Scientist: What is the target, and where does the binder sit?

Colleague: It is chromobox protein 3-like from the aphid genus Aphis, possibly just one domain. The binder, a nanobody, is modelled against a mostly helical surface bordered by strands. Every structure and binding effect we discuss is computed, not measured.

Scientist: The target sequence is MGNRKKYIFDPHKDPFINGYKCGLRPRAILAVVKIRGSRYCIMKWKGTEDASFVKYTFARDKFPVIVIKFYEQLAIQLQRE

The starting nanobody is QVKLQESGGGLVQPGGSLRLSCASSVPLDDFFFMGWYRQAPGKQRELVAGIISEDNTGYADSVKGRFTISRDDAKNTVFLQMNSLTTEDTAVYYCNAIDDEDGISSAYWGQGTQVTVSS

Numbering runs sequentially along each chain, not by an antibody scheme. The first step combines Phe32Glu in CDR1 with Ile98Trp and Ala107Ile in CDR3. Phe32 rests against target Arg39, Tyr56 and Tyr71, Ile98 against target Tyr71, Leu74 and Ala75, and Ala107 against target Leu78. How would you characterise the outcome?

Colleague: Predicted binding is impaired, with no reliable placement of the binder. Adding charge or bulk at largely hydrophobic contacts could be responsible, but no single mutation can be blamed.

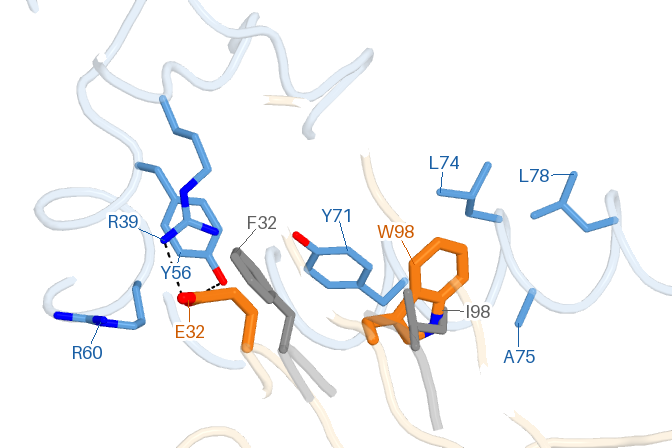
Ile98Trp and Phe32Glu near target Arg39, Tyr56, Tyr71 and Leu74, with old side chains gray, new ones orange and target residues blue. In every panel, a dashed line is a polar contact in that particular model; the description keeps to bonds found in a majority of the models.

Scientist: Phe33 in CDR1 contacts target Ile68 and Tyr71, while Thr57 and Gly58 in CDR2 only graze that isoleucine. With Phe33Val, Thr57Lys and Gly58Ile, would binding get stronger?

Colleague: No, it is predicted to weaken, and the pose becomes uncertain. Valine may cover too little of the ring's patch, though the other mutations could contribute.

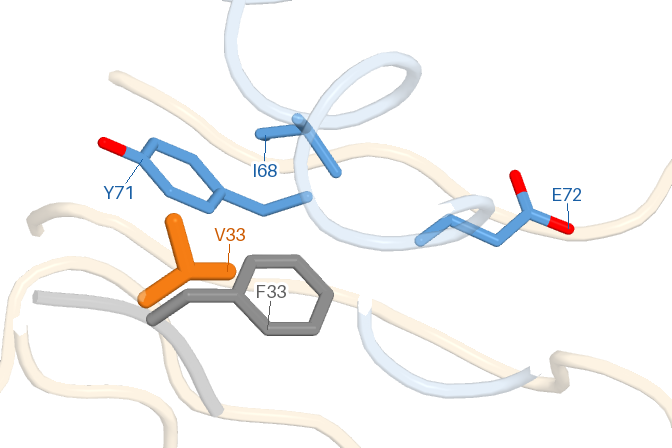
Phe33Val beside target Ile68, Tyr71 and Glu72.

Scientist: With only Gly58Ile, at that glancing contact with target Ile68, does the binder become less sticky?

Colleague: Yes, less sticky in the prediction, again without a dependable pose. Isoleucine branches close to the backbone, which may be awkward where glycine sits.

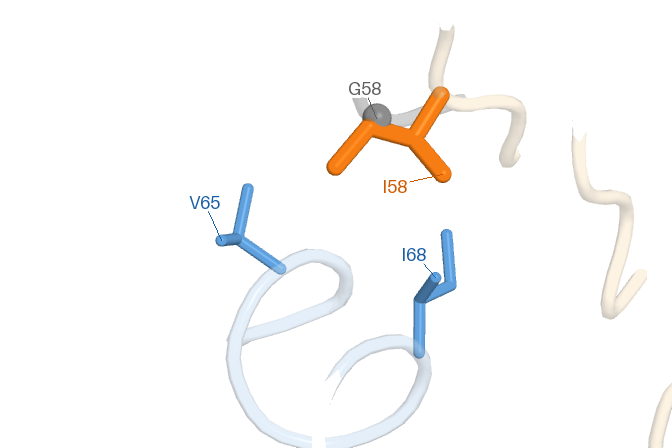
Gly58Ile beside target Val65 and Ile68.

Scientist: Take Gly58Tyr, Ile98Met and Ser106Leu. Gly58 brushes target Ile68, Ile98 meets target Tyr71, Leu74 and Ala75, and Ser106 in CDR3 skims target Leu78. Would the binder lose grip?

Colleague: No, its predicted grip stays about the same, so the working design is unchanged. Tyr58 lies against target Ile68 and Lys69, hydrogen-bonding to the lysine, so size alone seems not to be the problem there. Met98 keeps the old contacts, and Leu106 remains peripheral. Elsewhere, binder Phe32 gains a backbone hydrogen bond to target Tyr56, and binder Arg45 and Ser105 reach target Gln79 and Leu74, respectively. But binder Tyr37 loses its hydrogen bond to the target's Glu72 backbone. Gains and losses may cancel.

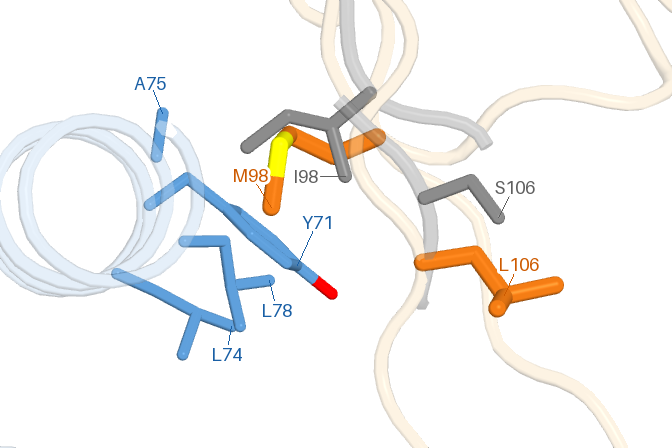
Ile98Met and Ser106Leu beside target Tyr71, Leu74, Ala75 and Leu78.

Scientist: Asn56 in CDR2 leans on target Pro64. Is Asn56Pro favourable or unfavourable?

Colleague: It is predicted to be unfavourable, and no convincing complex emerges. Proline restricts the backbone and cannot donate hydrogen bonds, which might disturb this loop.

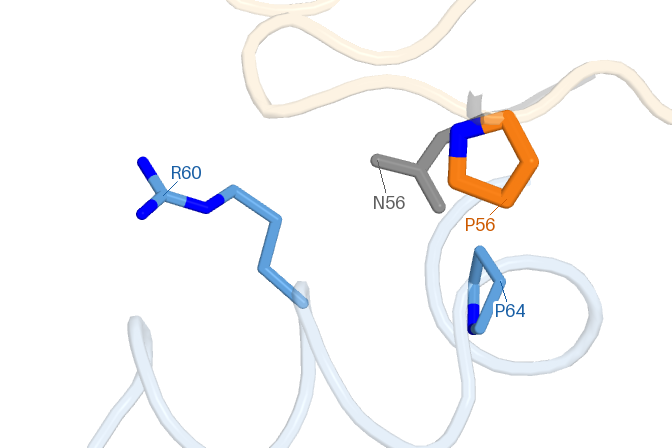
Asn56Pro, laid onto the earlier design's pose, beside target Arg60 and Pro64.

Scientist: What about Phe33Leu, replacing the ring against target Ile68 and Tyr71?

Colleague: Predicted binding is impaired, and the placement is unreliable. Leucine is still hydrophobic, so this patch probably needs the breadth of an aromatic ring.

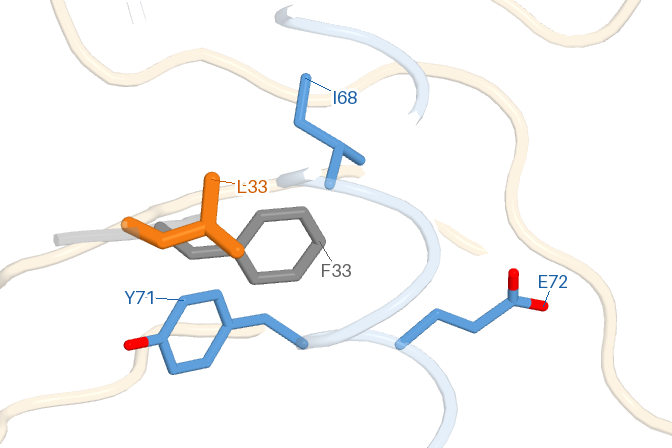
Phe33Leu beside target Ile68, Tyr71 and Glu72.

Scientist: Phe32 meets target Arg39, Tyr56 and Tyr71, Gly50 in CDR2 grazes target Ile68, and Asp102 in CDR3 forms a salt bridge with target Lys34. Would Phe32Tyr, Gly50Tyr and Asp102Glu together strengthen binding?

Colleague: No, it is expected to weaken, with the pose left unresolved. All three enlarge a side chain, so crowding is plausible, but their effects cannot be separated.

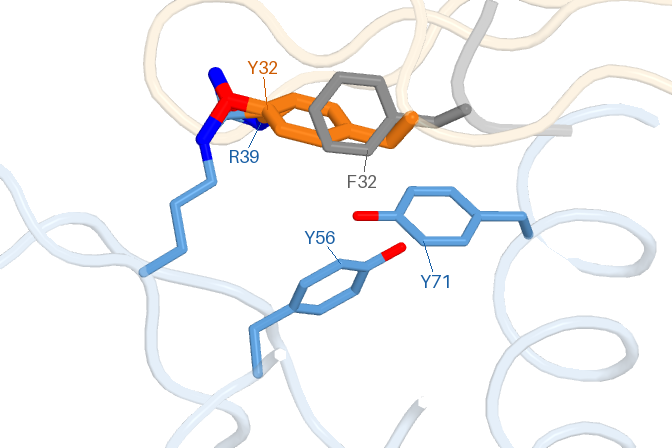
Phe32Tyr beside target Arg39, Tyr56 and Tyr71.

Scientist: Ala107 sits against target Leu78. Does Ala107Arg make the binder less sticky?

Colleague: Yes, by prediction, and it finds no trustworthy position. A long, charged side chain probably suits this hydrophobic contact poorly.

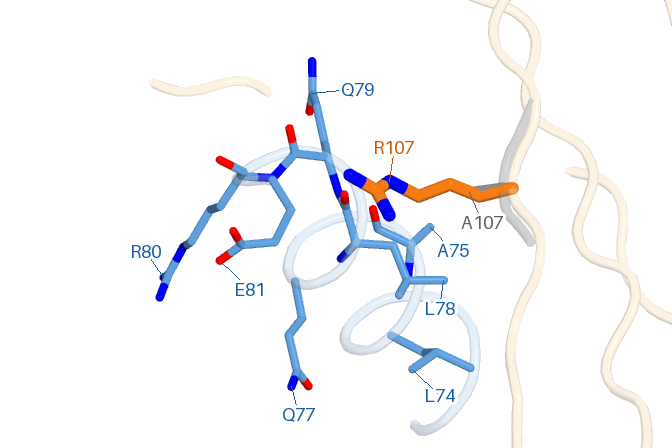
Ala107Arg, laid onto the earlier design's pose, near target Ala75, Leu78 and Gln79.

Scientist: With Ala107Leu at the same contact with target Leu78, would it lose grip?

Colleague: Yes, the modelled grip loosens, and the pose is again doubtful. Since both leucine and arginine do worse, limited room is a likelier explanation than charge alone.

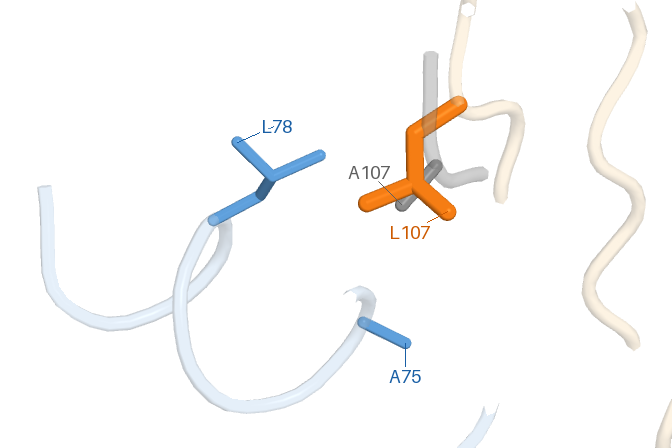
Ala107Leu beside target Ala75 and Leu78.

Scientist: Is Phe32Leu favourable, replacing the ring against target Arg39, Tyr56 and Tyr71?

Colleague: It is predicted to be favourable and enters the working design. Leu32 keeps target Arg39 and Tyr71 but, in this model, loses Tyr56. A smaller, flexible hydrophobic side chain may settle more easily, though the contacts alone don't explain the gain.

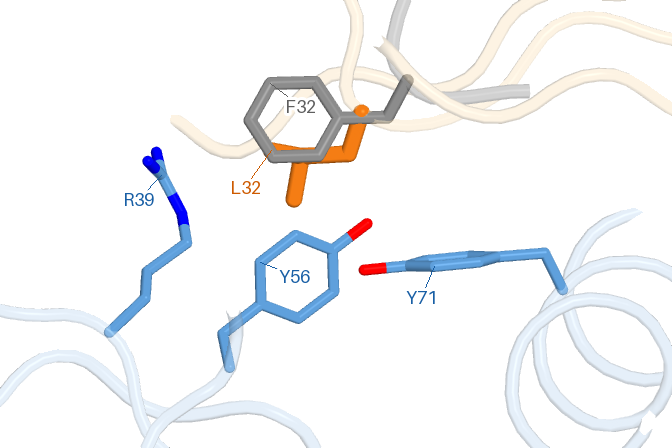
Phe32Leu beside target Arg39, Tyr56 and Tyr71.

Scientist: Ser105 in CDR3 lightly brushes target Leu74 and Leu78. How would you characterise Ser105Val?

Colleague: Predicted binding is impaired, so serine stays. Val105 does nestle against target Leu74, and binder Asn56 gains contact with target Arg60. Those additions don't account for the loss; perhaps the loop accommodates a branched residue poorly.

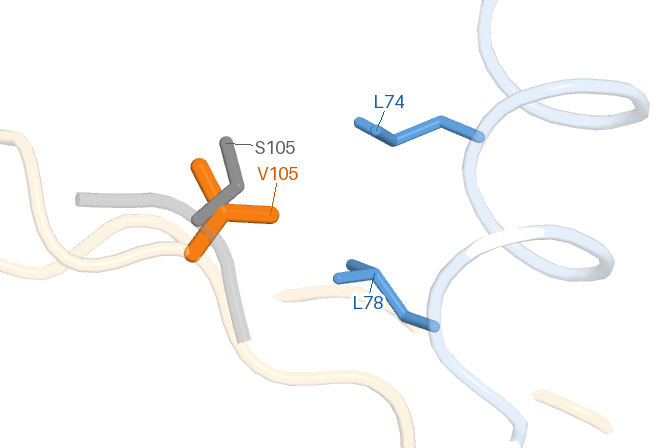
Ser105Val beside target Leu74 and Leu78.

Scientist: Ile52 in CDR2 now contacts target Arg60, Val67 and Ile68. Would Ile52Val strengthen binding?

Colleague: Yes, it is predicted to get much stronger, and the working design takes it on. Val52 keeps target Arg60 and Ile68 while giving up Val67, and binder Asn56 gains a hydrogen bond to target Asp61. Removing one carbon may let the loop seat better against the helix.

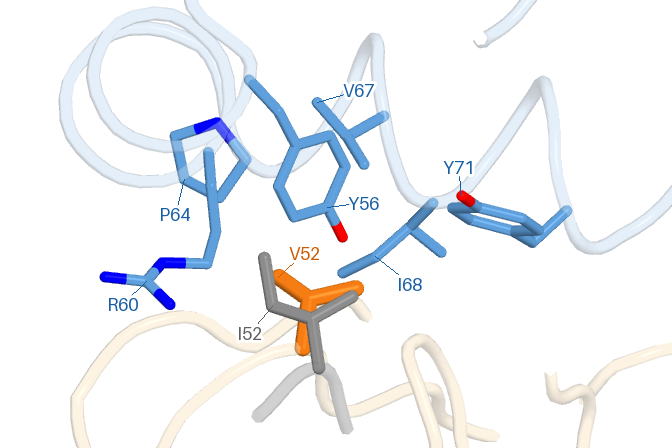
Ile52Val near target Arg60, Pro64, Val67 and Ile68.

Scientist: Consider Leu32Phe, Ile98Val and Asp100Glu. Leu32 now touches target Arg39, Tyr56 and Tyr71, with a backbone hydrogen bond to that Tyr56. Ile98 meets target Tyr71, Leu74 and Ala75. Asp100 in CDR3 holds target Arg39 by a salt bridge and a backbone hydrogen bond. Does the binder become less sticky?

Colleague: Yes, less sticky in the prediction, so none is kept. Phe32 has the same neighbours and Glu100 keeps the salt bridge, but both backbone hydrogen bonds disappear. Val98 no longer reaches target Leu74, although binder Ala107 picks up target Ala75. Undoing the helpful leucine or shortening residue 98 could each contribute.

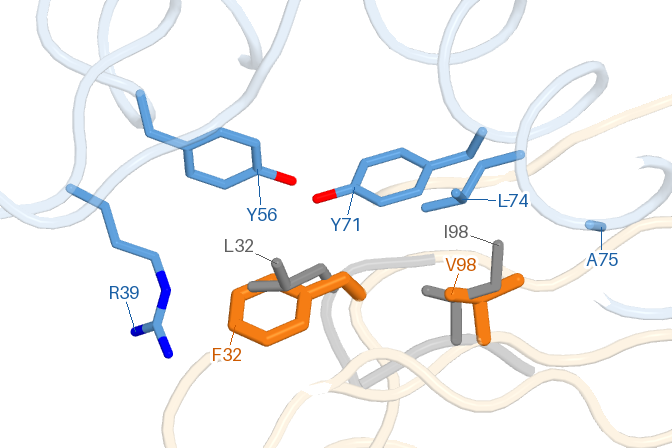
Leu32Phe and Ile98Val near target Arg39, Tyr56, Tyr71 and Leu74.

Scientist: Gly50 grazes target Ile68, Ser105 skims target Leu74 and Leu78, and Ser106 also brushes that Leu78. With Gly50Lys, Ser105Tyr and Ser106Arg, would the binder lose grip?

Colleague: Yes, its predicted grip loosens greatly, and no credible pose remains. Three small residues become large, two of them charged, near hydrophobic surface. Crowding or buried charge could explain it, with no one culprit identifiable.

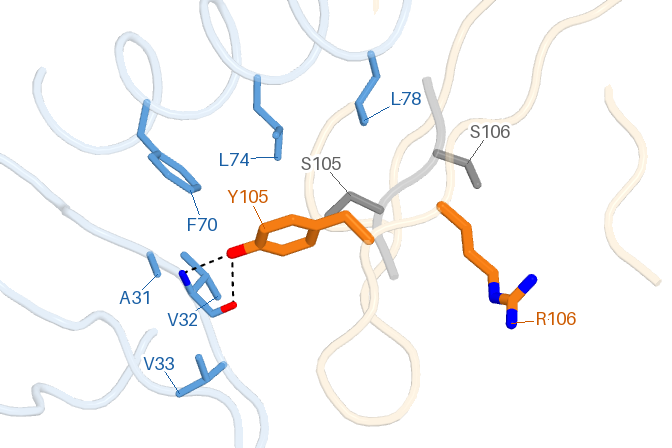
Ser105Tyr and Ser106Arg near target Phe70, Leu74 and Leu78.

Scientist: Is Phe33Tyr favourable or unfavourable at the contact with target Ile68 and Tyr71?

Colleague: Neither; it looks about neutral in the prediction, and the working design stands. Tyr33 keeps both contacts. Given the valine and leucine results, the ring seems to matter, while the hydroxyl adds little.

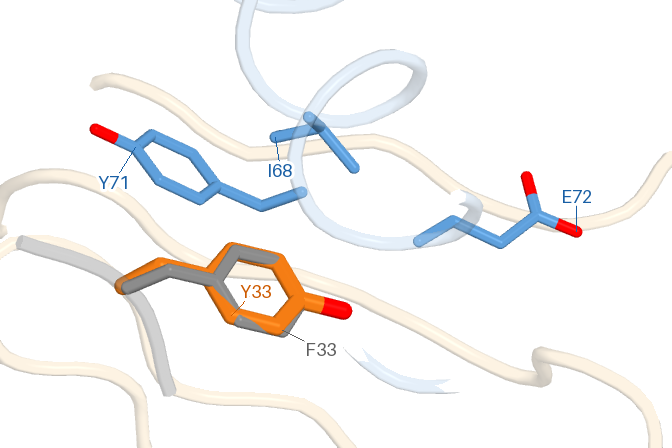
Phe33Tyr beside target Ile68, Tyr71 and Glu72.

Scientist: Combine Phe33Tyr with Glu54Pro and Asp100Glu. Phe33 meets target Ile68 and Tyr71, Glu54 in CDR2 has no steady partner, and Asp100 has its salt bridge and backbone hydrogen bond to target Arg39. What is the outcome?

Colleague: Predicted binding improves, and all three join the working design. Tyr33 keeps its contacts, Pro54 still has no steady partner, and Glu100 retains the salt bridge without the backbone bond. Binder Tyr37 also loses its hydrogen bond to the target's Glu72 backbone. The contacts don't explain the gain. Proline might stiffen the loop, but Phe33Tyr is neutral alone and the others are never isolated, so credit stays with the combination.

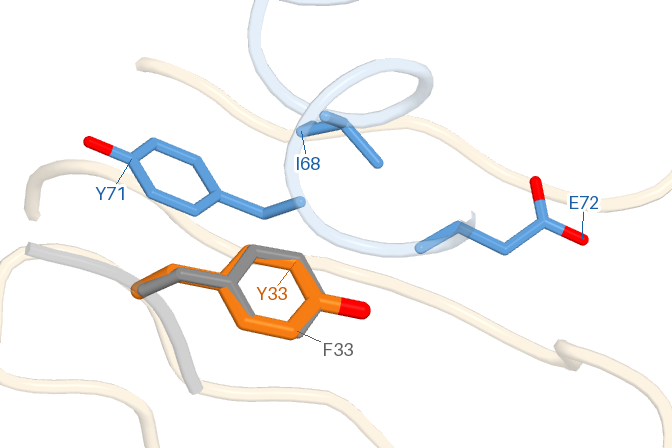
Phe33Tyr beside target Ile68, Tyr71 and Glu72.

Scientist: Which design is best overall?

Colleague: That one, carrying Phe32Leu, Phe33Tyr, Ile52Val, Glu54Pro and Asp100Glu. It is predicted to bind far better than the start, with a confidently modelled interface.

Its sequence is QVKLQESGGGLVQPGGSLRLSCASSVPLDDFLYMGWYRQAPGKQRELVAGIVSPDNTGYADSVKGRFTISRDDAKNTVFLQMNSLTTEDTAVYYCNAIDEEDGISSAYWGQGTQVTVSS

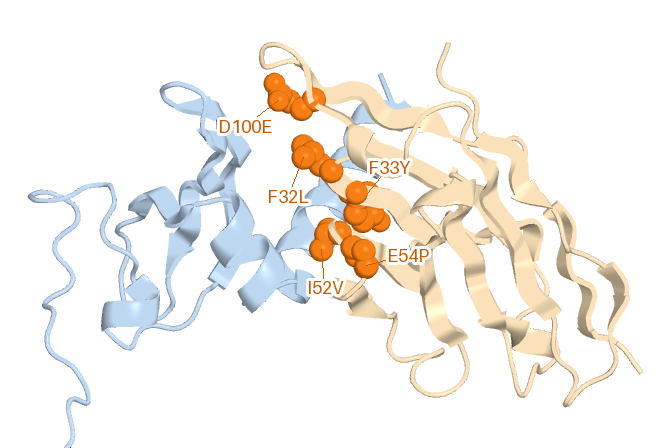
The final complex, with the target pale blue, the binder pale orange and side chains that differ from the start as orange spheres.

Scientist: What does this target want from a binder?

Colleague: The predictions favour closely fitted hydrophobic contacts around target Ile68, Tyr71, Leu74, Ala75 and Leu78. On the binder, that means leucine at 32, an aromatic ring at 33, valine at 52, isoleucine or perhaps methionine at 98, and a small alanine at 107. Framework Leu47 and Trp109, never varied, extend the contact to target Glu72 and Gln79, respectively. For polar links, the best model has an acidic residue at 100 facing target Arg39, and binder Asn56 bonding to target Asp61.

The predictions discourage non-aromatic replacements at binder position 33, bulk at 107, proline at 56, isoleucine at 58 and valine at 105. Large residues at 50 also look risky, though they appear only in combinations. Above all, they favour fit over added contact: both single mutations that improve predicted binding make a hydrophobic side chain smaller.